# Changes to a nanobody against a Thiotrichales XisI family protein

Target, an element excision factor XisI family protein from Thiotrichales: METSIVFYQRCIKQILNEYALLQTAQLTTELVFDDERGHYLVLWLGWNGHKRIHECAIHIDIINDKIVIQWNDTEELLEDSLLSLGVPKEHIIIGTIPPLLSASSHENNQTYSRAA

Starting nanobody: QVQLVESGGGLVQAGDSLRLSCAASGRTVSDLVSAWFRQAPGKEREFVAAINLIGDRTYYADSVRGRFTISKDNAKNTVNLRMNSLKSEDTAIYYCAANVLPSLRRALDPERVDYWGQGTQVTVSS

The predicted pose of the binder on its target:
């Protein structure tokens, strides 16, 4: 039987490896997996003209046997992906603002939702 | 180094349709997250629609959902906004926007946009 930490690590790596297939001519998606400390990052690296691109796209931690979504600047529905892989909802902690890509959207004087 | 040029604006009557086009140069639209914003006189620039890098996900302001459609044309290197059932409230300058990062937050935030077009006027009369 796989331990919960090893199972969570595998779920996180699967989701992040699938995201890392996204590439452009100017943008590299790099993965940083630290199983020992439970840190899992996706970085956007590249150049926009003279402007250096070095940005955290996704940051997930494993803390106290729970998956903590620390940052998600992508349109991926990370909580939904983890649930579908079998991670219990009570072991997923949202450490940021709720997912940007959920149906309705940012609350300002304007709302939006994902189409198709 | 990326230039965006809008076209297709004009004067139309309520209920009409109009198609805006944004021609990109300097990069392919497949490498950009693209959006449309609009600004009515005396109001702040507001989000209208966005389309992701791949072109398989689109996002709309609630005020235009079901009436407007954003799309990319990779062959022409354009981002298009088809506007149906136009209302007087849709009167505004429409701006094309593009971002290098595949970030929804940047695409929705006019202060985080990498590149802007000069805008095209749409006027909807009653």
């Amino acid at each position: 039987m796989e331990t919960s930490i090893v199972f969570y690590q595998r779920c996180i790596k699967q989701i992040l490896n699938e995201y890392a297939l996204l590439q452009t001519a100017q943008l590299t998606t790099e993965l940083v997996f630290d199983d020992e400390r439970g840190h899992y990052l996706v970085l956007w690296l590249g150049w926009n003209g003279h402007k250096r691109i070095h940005e955290c796209a996704i940051h997930i931690d494993i803390i106290n046997d729970k998956i903590v979504i620390q940052w998600n600047d992508t349109e991926e529905l990370l909580e939904d992906s983890l649930l579908s892989l079998g991670v219990p909802k009570e072991h997923i902690i949202i450490g940021t603002i709720p997912p940007l890509l959920s149906a309705s959207s940012h609350e300002n004087n304007q709302t939006y939702s994902r189409a198709a | 180094q990326v230039q965006l040029v809008e076209s297709g604006g004009g004067l139309v009557q309520a209920g009409d349709s109009l198609r805006l086009s944004c021609a990109a140069s300097g990069r392919t639209v497949s490498d950009l997250v693209s959006a449309w914003f609009r600004q009515a006189p005396g109001k702040e620039r507001e989000f209208v629609a966005a389309i992701n890098l791949i072109g398989d996900r689109t996002y709309y302001a609630d005020s235009v959902r079901g009436r407007f459609t954003i799309s990319k044309d990779n062959a022409k290197n354009t981002v298009n906004l088809r506007m149906n059932s136009l209302k007087s409230e849709d009167t505004a300058i429409y701006y094309c926007a593009a971002n290098v990062l595949p970030s929804l937050r940047r695409a929705l935030d006019p202060e985080r946009v990498d590149y802007w077009g000069q805008g095209t006027q749409v006027t909807v009369s009653s």

All structures are computed rather than measured, as is every verdict on whether a change helps or harms binding. Residues are numbered sequentially along each chain, not by an antibody scheme.

The site centres on the target's strand residues L27, W44 and E55, bordered by loops carrying L22 to Q26, N48 and the acidic pair D73 and E75. In the starting model, the binder's CDR3 lays L101, P102 and S103 against target W44, while binder R105 and R106 form salt bridges with target D73 and E55, respectively. CDR1 meets target T24 and Q26, and CDR2 and the framework reach the target's C-terminal tail. Each variant is built on the best design so far, called the working design.

## 1. L104F and D114R

The binder is modified through L104F and D114R, and its predicted affinity falls sharply. Binder L104 originally rests against target L100, and binder D114 only grazes target N48. The variant cannot be placed reliably on the target, so the contacts do not show whether the bulkier ring or the charge reversal is responsible. Both changes are dropped.

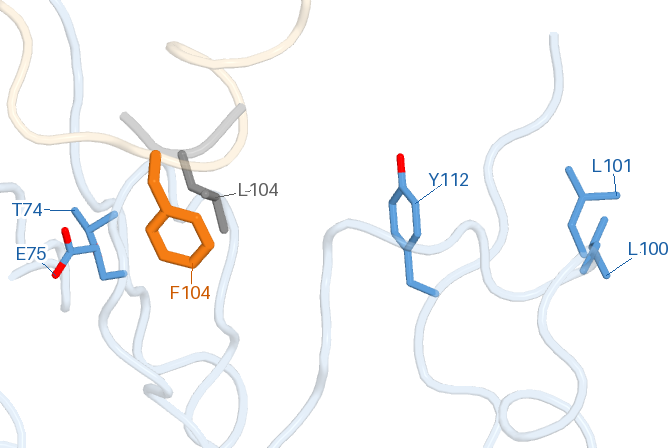
L104F near target E75, L100 and Y112, with the old side chain gray, the new one orange and target residues blue. The close-ups each come from a single predicted structure, whose polar contacts are dashed; some don't hold up in repeat predictions, and the text doesn't count them.

## 2. L104I, R105K and A107L

Together, L104I, R105K and A107L appear to improve binding in the model. Binder position 104 leaves target L100 to lie against target E75, which its backbone also hydrogen-bonds. Binder R105 had contacted target W71 and L100 and paired with D73. The lysine instead lies along target D73 and T74, hydrogen-bonds to the backbone of N72 and T74, and bonds to E75 through its own backbone.

Binder R106 takes over the salt bridge to target D73, while position 107 has no lasting contact before or after. Binder N52 and Y59 lose hydrogen bonds to target E75, and binder S103 loses one to target D73. A closer fit of CDR3 along this acidic loop plausibly outweighs those losses, though no single change can be credited. All three enter the working design.

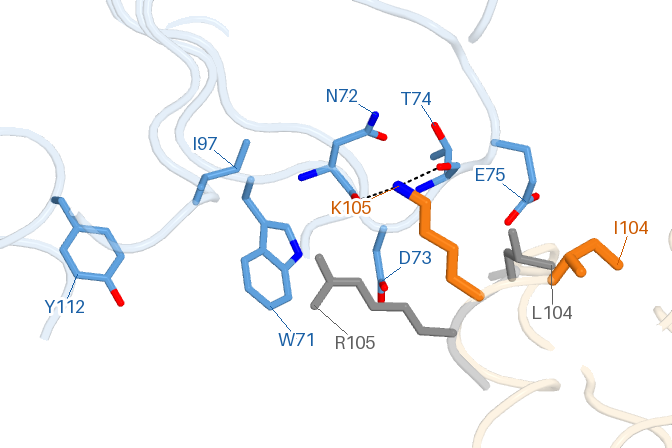
R105K and L104I beside the target stretch from W71 to E75.

## 3. R27Y and D114N

R27Y with D114N improves predicted binding. In the working design, binder R27 in CDR1 leans on target Q26 and hydrogen-bonds to N48. Tyrosine keeps both interactions and adds a hydrogen bond to the backbone of target G49. Binder position 114 only brushes target N48 either way.

A rigid ring with a polar tip may suit this edge of the site, but removing the charge at 114 could also contribute. Both changes are kept.

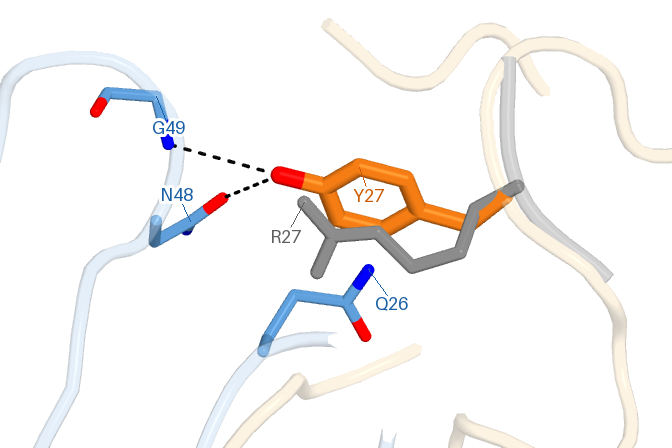
R27Y with target Q26, N48 and G49, the old binder laid onto the new pose.

## 4. I54D and D109N

For the I54D and D109N variant, the interface is predicted to bind better. Neither binder position, 54 in CDR2 or 109 in CDR3, touches the target consistently before or after. The pair removes a hydrophobic side chain and moves a negative charge from one loop to another, but the contacts do not explain the gain. Both changes are carried forward.

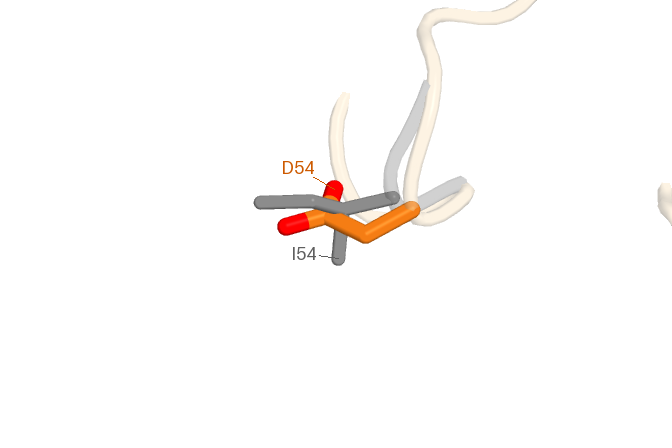
I54D, with no target residue near enough to be drawn.

## 5. Y27F and R57Y

Next to the working design, the Y27F and R57Y variant is expected to bind worse. Binder F27 still meets target Q26 but, lacking the hydroxyl, loses the hydrogen bonds to N48 and G49. Binder Y57 settles against target E75, which the arginine hardly reached. Elsewhere, binder D31 and L53 lose contact with target A25 and T24, respectively.

The missing hydroxyl is a likely cause, although it is not tested alone. The working design stays as it is.

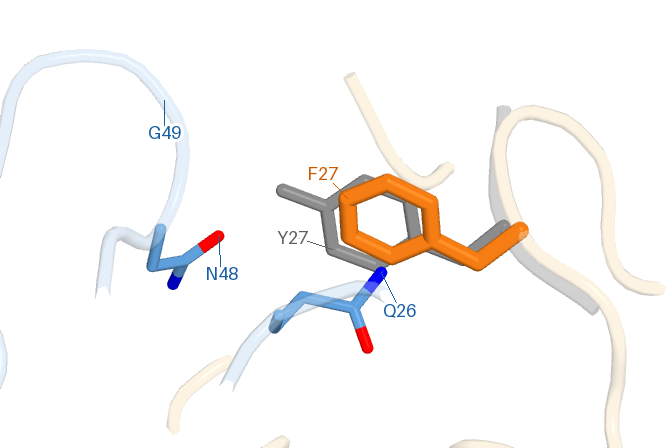
Y27F beside target Q26, N48 and G49.

## 6. L53A, L101R and S103R

For L53A, L101R and S103R, the model expects binding to fall steeply. In the working design, binder L53 covers target L22 and T24, and binder L101 lies against target W44 and E55. Binder S103 touches target W44 and hydrogen-bonds to the backbone of D73.

No dependable pose emerges for the variant. Alanine removes nonpolar surface, and the long, charged arginines probably fit poorly around the target's tryptophan. None of the changes is kept.

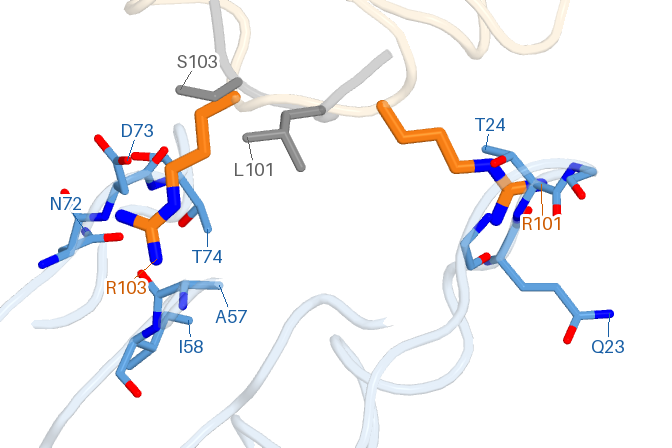
L101R and S103R laid onto the earlier design's pose, near target T24, L27 and D73.

## 7. I104F and K105Q

With I104F and K105Q introduced, the binder's computed affinity falls. Binder F104 still touches target E75 but loses its backbone hydrogen bond there. Binder Q105 merely skims target W71, N72 and D73, giving up the lysine's hydrogen bonds. Binder S103 gains contact with target D73, while binder D31 and L101 part from target A25 and E55, respectively.

The shorter, neutral glutamine may hold the target backbone less well, or the phenyl ring may displace the loop. Both changes are discarded.

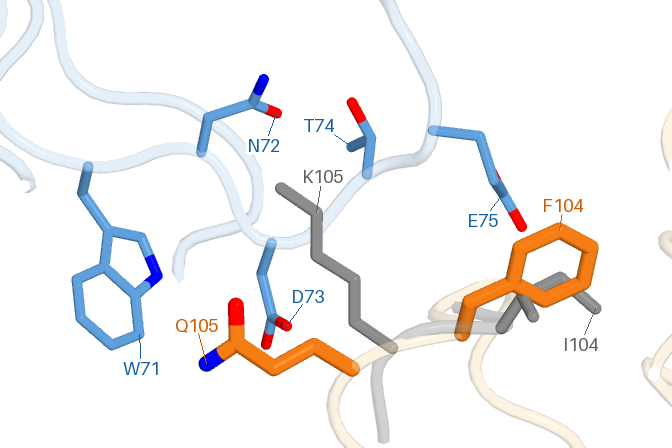
K105Q and I104F along target W71, N72, D73, T74 and E75.

## 8. R57N, P102V and K105Y

In the model, R57N, P102V and K105Y appear to impair binding severely. Binder R57 is marginal at target E75, but binder P102 nestles among target L22, L27 and W44, and binder K105 secures the acidic loop. The variant's placement is uncertain. Losing proline's backbone constraint or lysine's amino group could each unsettle CDR3, and the working design is retained.

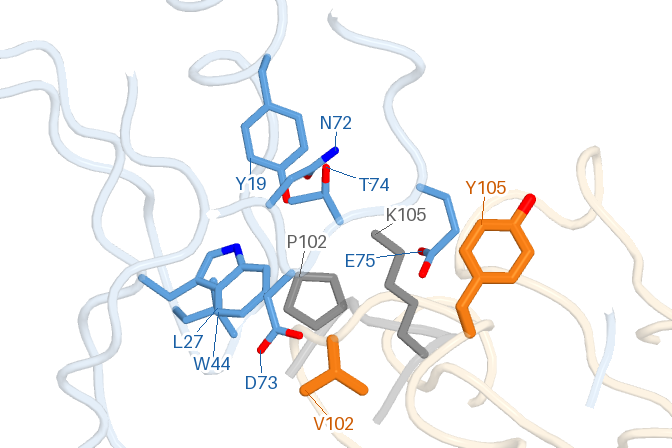
K105Y and P102V laid onto the earlier design's pose, with target L27, W44 and N72 to E75.

## 9. D31A, L101F and K105R

Combining D31A, L101F and K105R greatly weakens predicted binding. Binder A31 loses the aspartate's contacts with target T24 and A25. Binder F101 adds target L27 and I53 to the leucine's partners, W44 and E55. Binder R105 keeps most of the lysine's interactions but lacks its backbone hydrogen bond to target E75.

Although binder R112 gains a salt bridge to target D73, binder Y27 loses its hydrogen bonds and binder L53 leaves target L22. Extra contact in the centre seems to come at the expense of the edges. The variant is set aside.

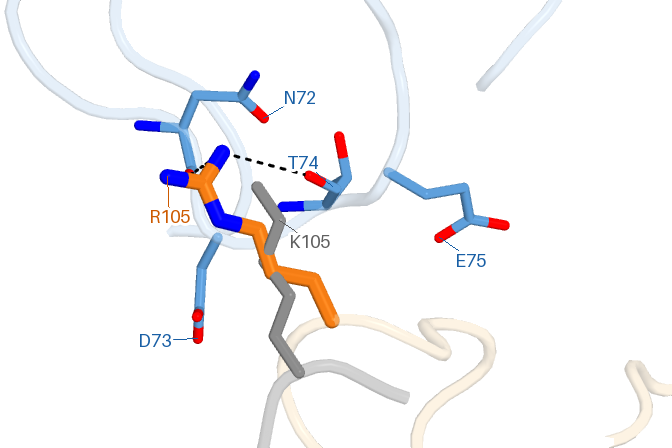
K105R beside target N72, D73, T74 and E75.

## 10. S103F, I104R and Y115F

For the S103F, I104R and Y115F variant, the modelled interface binds far worse. Without a trustworthy pose, only the old contacts offer clues. Phenylalanine may be too large for the place of binder S103 between target W44 and D73. Binder F115 lacks the hydroxyl that probably bonds to target N48. Arginine at 104 might complement target E75, the isoleucine's neighbour, but does not rescue the combination. All three are dropped.

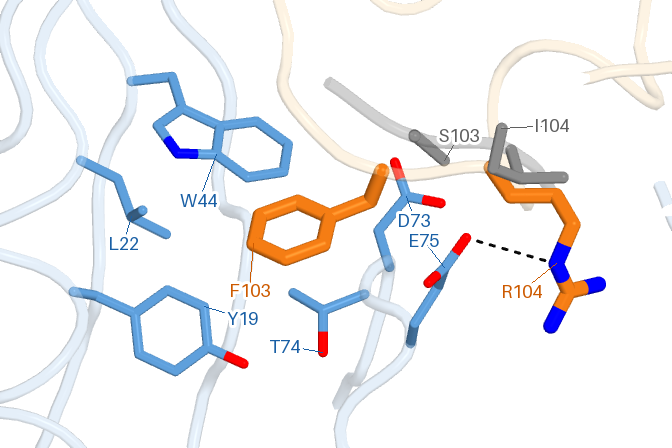
S103F and I104R near target W44, D73, T74 and E75.

## 11. D31W, P102G and L108R

Compared with the working design, the D31W, P102G and L108R variant is predicted to bind much worse. Its position on the target is unresolved. Glycine removes the ring that binder P102 presents to target L22, L27 and W44, and probably loosens the loop. Tryptophan at 31 may crowd target T24 and A25, while binder L108 has no stable contact to lose. Nothing is carried forward.

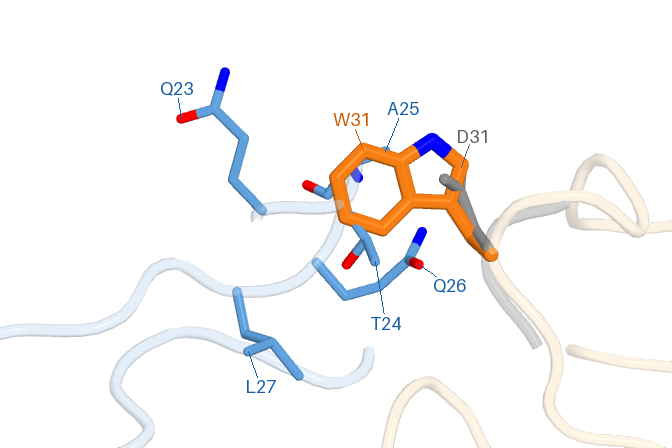
D31W laid onto the earlier design's pose, beside target Q23 to L27.

## 12. Y27F, R106E and L108I

For Y27F, R106E and L108I, the model expects a large drop in binding. Binder R106 had bridged target E55 and D73, whereas glutamate loses both salt bridges and puts a negative charge beside D73. Binder F27 again keeps only target Q26, and position 108 remains without steady contact.

Binder I104 and K105 also lose hydrogen bonds to target E75 and T74, respectively, and binder D31 leaves target A25. Charge repulsion plausibly compounds the loss of the tyrosine hydroxyl. The changes are rejected.

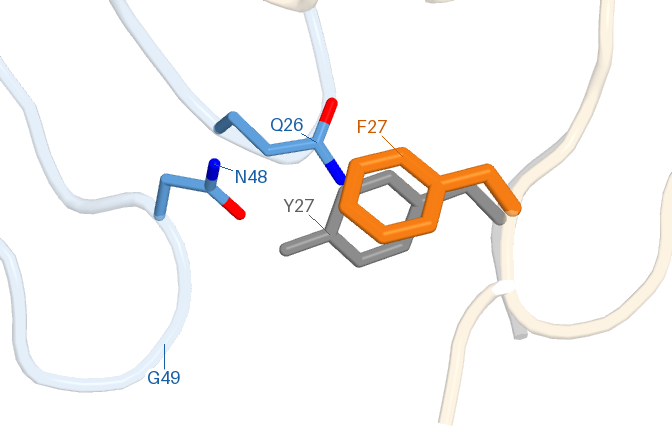
Y27F with target Q26, N48 and G49.

## 13. V100L and S103K

V100L and S103K modify the binder, and its predicted affinity falls heavily. Binder V100 sits between target Q26 and N48 in the working design, and binder S103 adjoins target W44 and D73. Both replacements are longer, which suggests crowding, although there is no reliable pose to confirm it. Neither is kept.

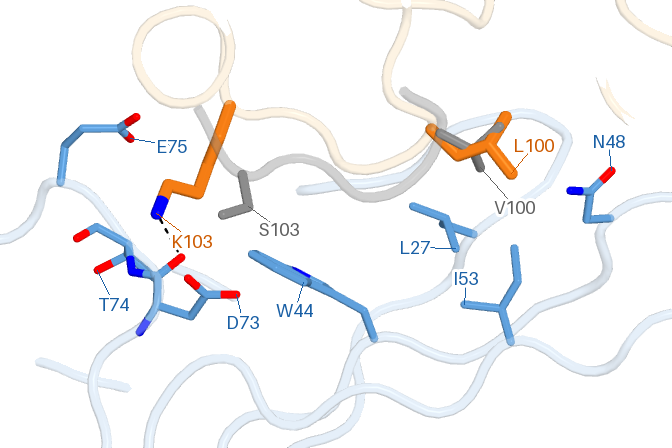
S103K and V100L among target L27, W44, N48 and D73.

## 14. P102L, S103T and R106M

P102L, S103T and R106M appear to impair modelled binding badly. The variant finds no convincing placement. Leucine and threonine reshape the segment facing target W44, and neutral methionine cannot replace the arginine's salt bridges to target E55 and D73. Any of these could account for the loss, and the working design is unchanged.

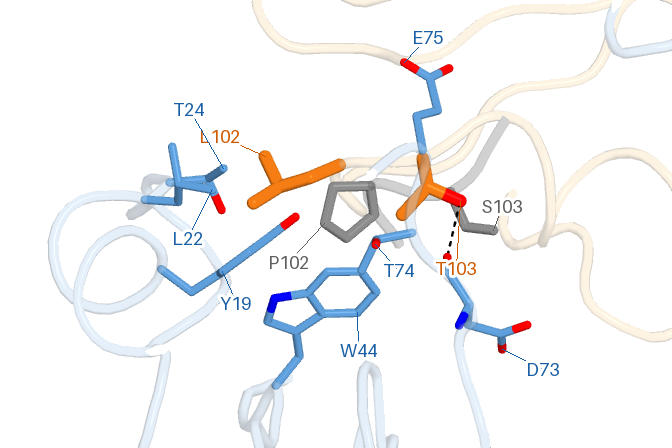
P102L and S103T near target Y19, L22, W44 and D73.

## 15. V100L and P102F

V100L with P102F strongly weakens predicted binding. The new contacts cannot be read with confidence. Both changes add bulk, at 100 beside target Q26 and N48 and at 102 against target L22, L27 and W44. This suggests that shape matters more here than added hydrophobic surface. Both are discarded.

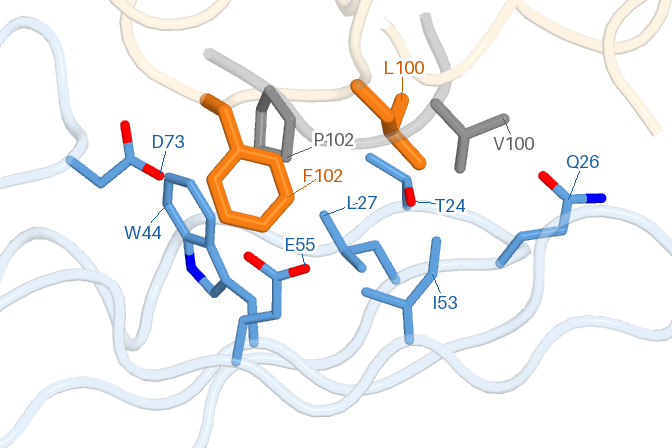
P102F and V100L near target Q26, L27, W44 and I53.

## The final design

Variant 4 is the best overall, carrying R27Y, I54D, L104I, R105K, A107L, D109N and D114N. Its interface is modelled with confidence, and it is predicted to bind far better than the starting nanobody.

Final sequence: QVQLVESGGGLVQAGDSLRLSCAASGYTVSDLVSAWFRQAPGKEREFVAAINLDGDRTYYADSVRGRFTISKDNAKNTVNLRMNSLKSEDTAIYYCAANVLPSIKRLLNPERVNYWGQGTQVTVSS

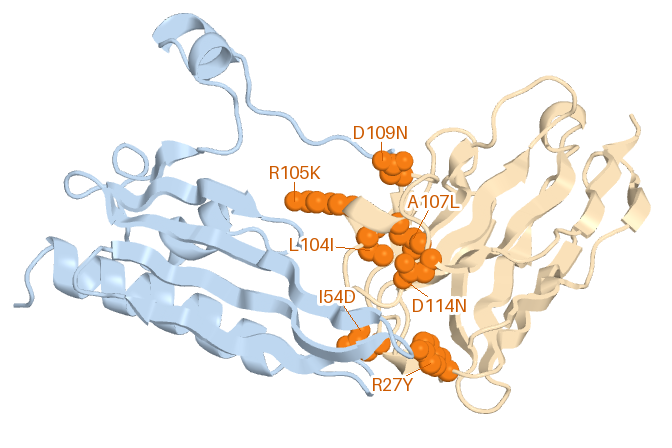
The final complex, with the target pale blue, the binder pale orange and side chains that differ from the start as orange spheres.

## What this target wants from a binder

The predictions favor a compact CDR3 core, with binder V100 beside target Q26 and N48, and binder L101, P102 and a small, polar S103 around target W44. Along the target's acidic loop, they favor binder I104 and K105 for hydrogen bonds involving the backbone, followed by a positive R106 between target E55 and D73. At the edges, they favor hydroxyl-bearing tyrosines at binder positions 27 and 115 facing target N48, with binder D31 and L53 flanking target T24.

The predictions disfavor added bulk or charge at binder positions 100 to 103, replacing the proline, phenylalanine at 27 or 104, and losing the lysine at 105 or the positive charge at 106. Because every variant combines changes, each of these single-position preferences remains an inference.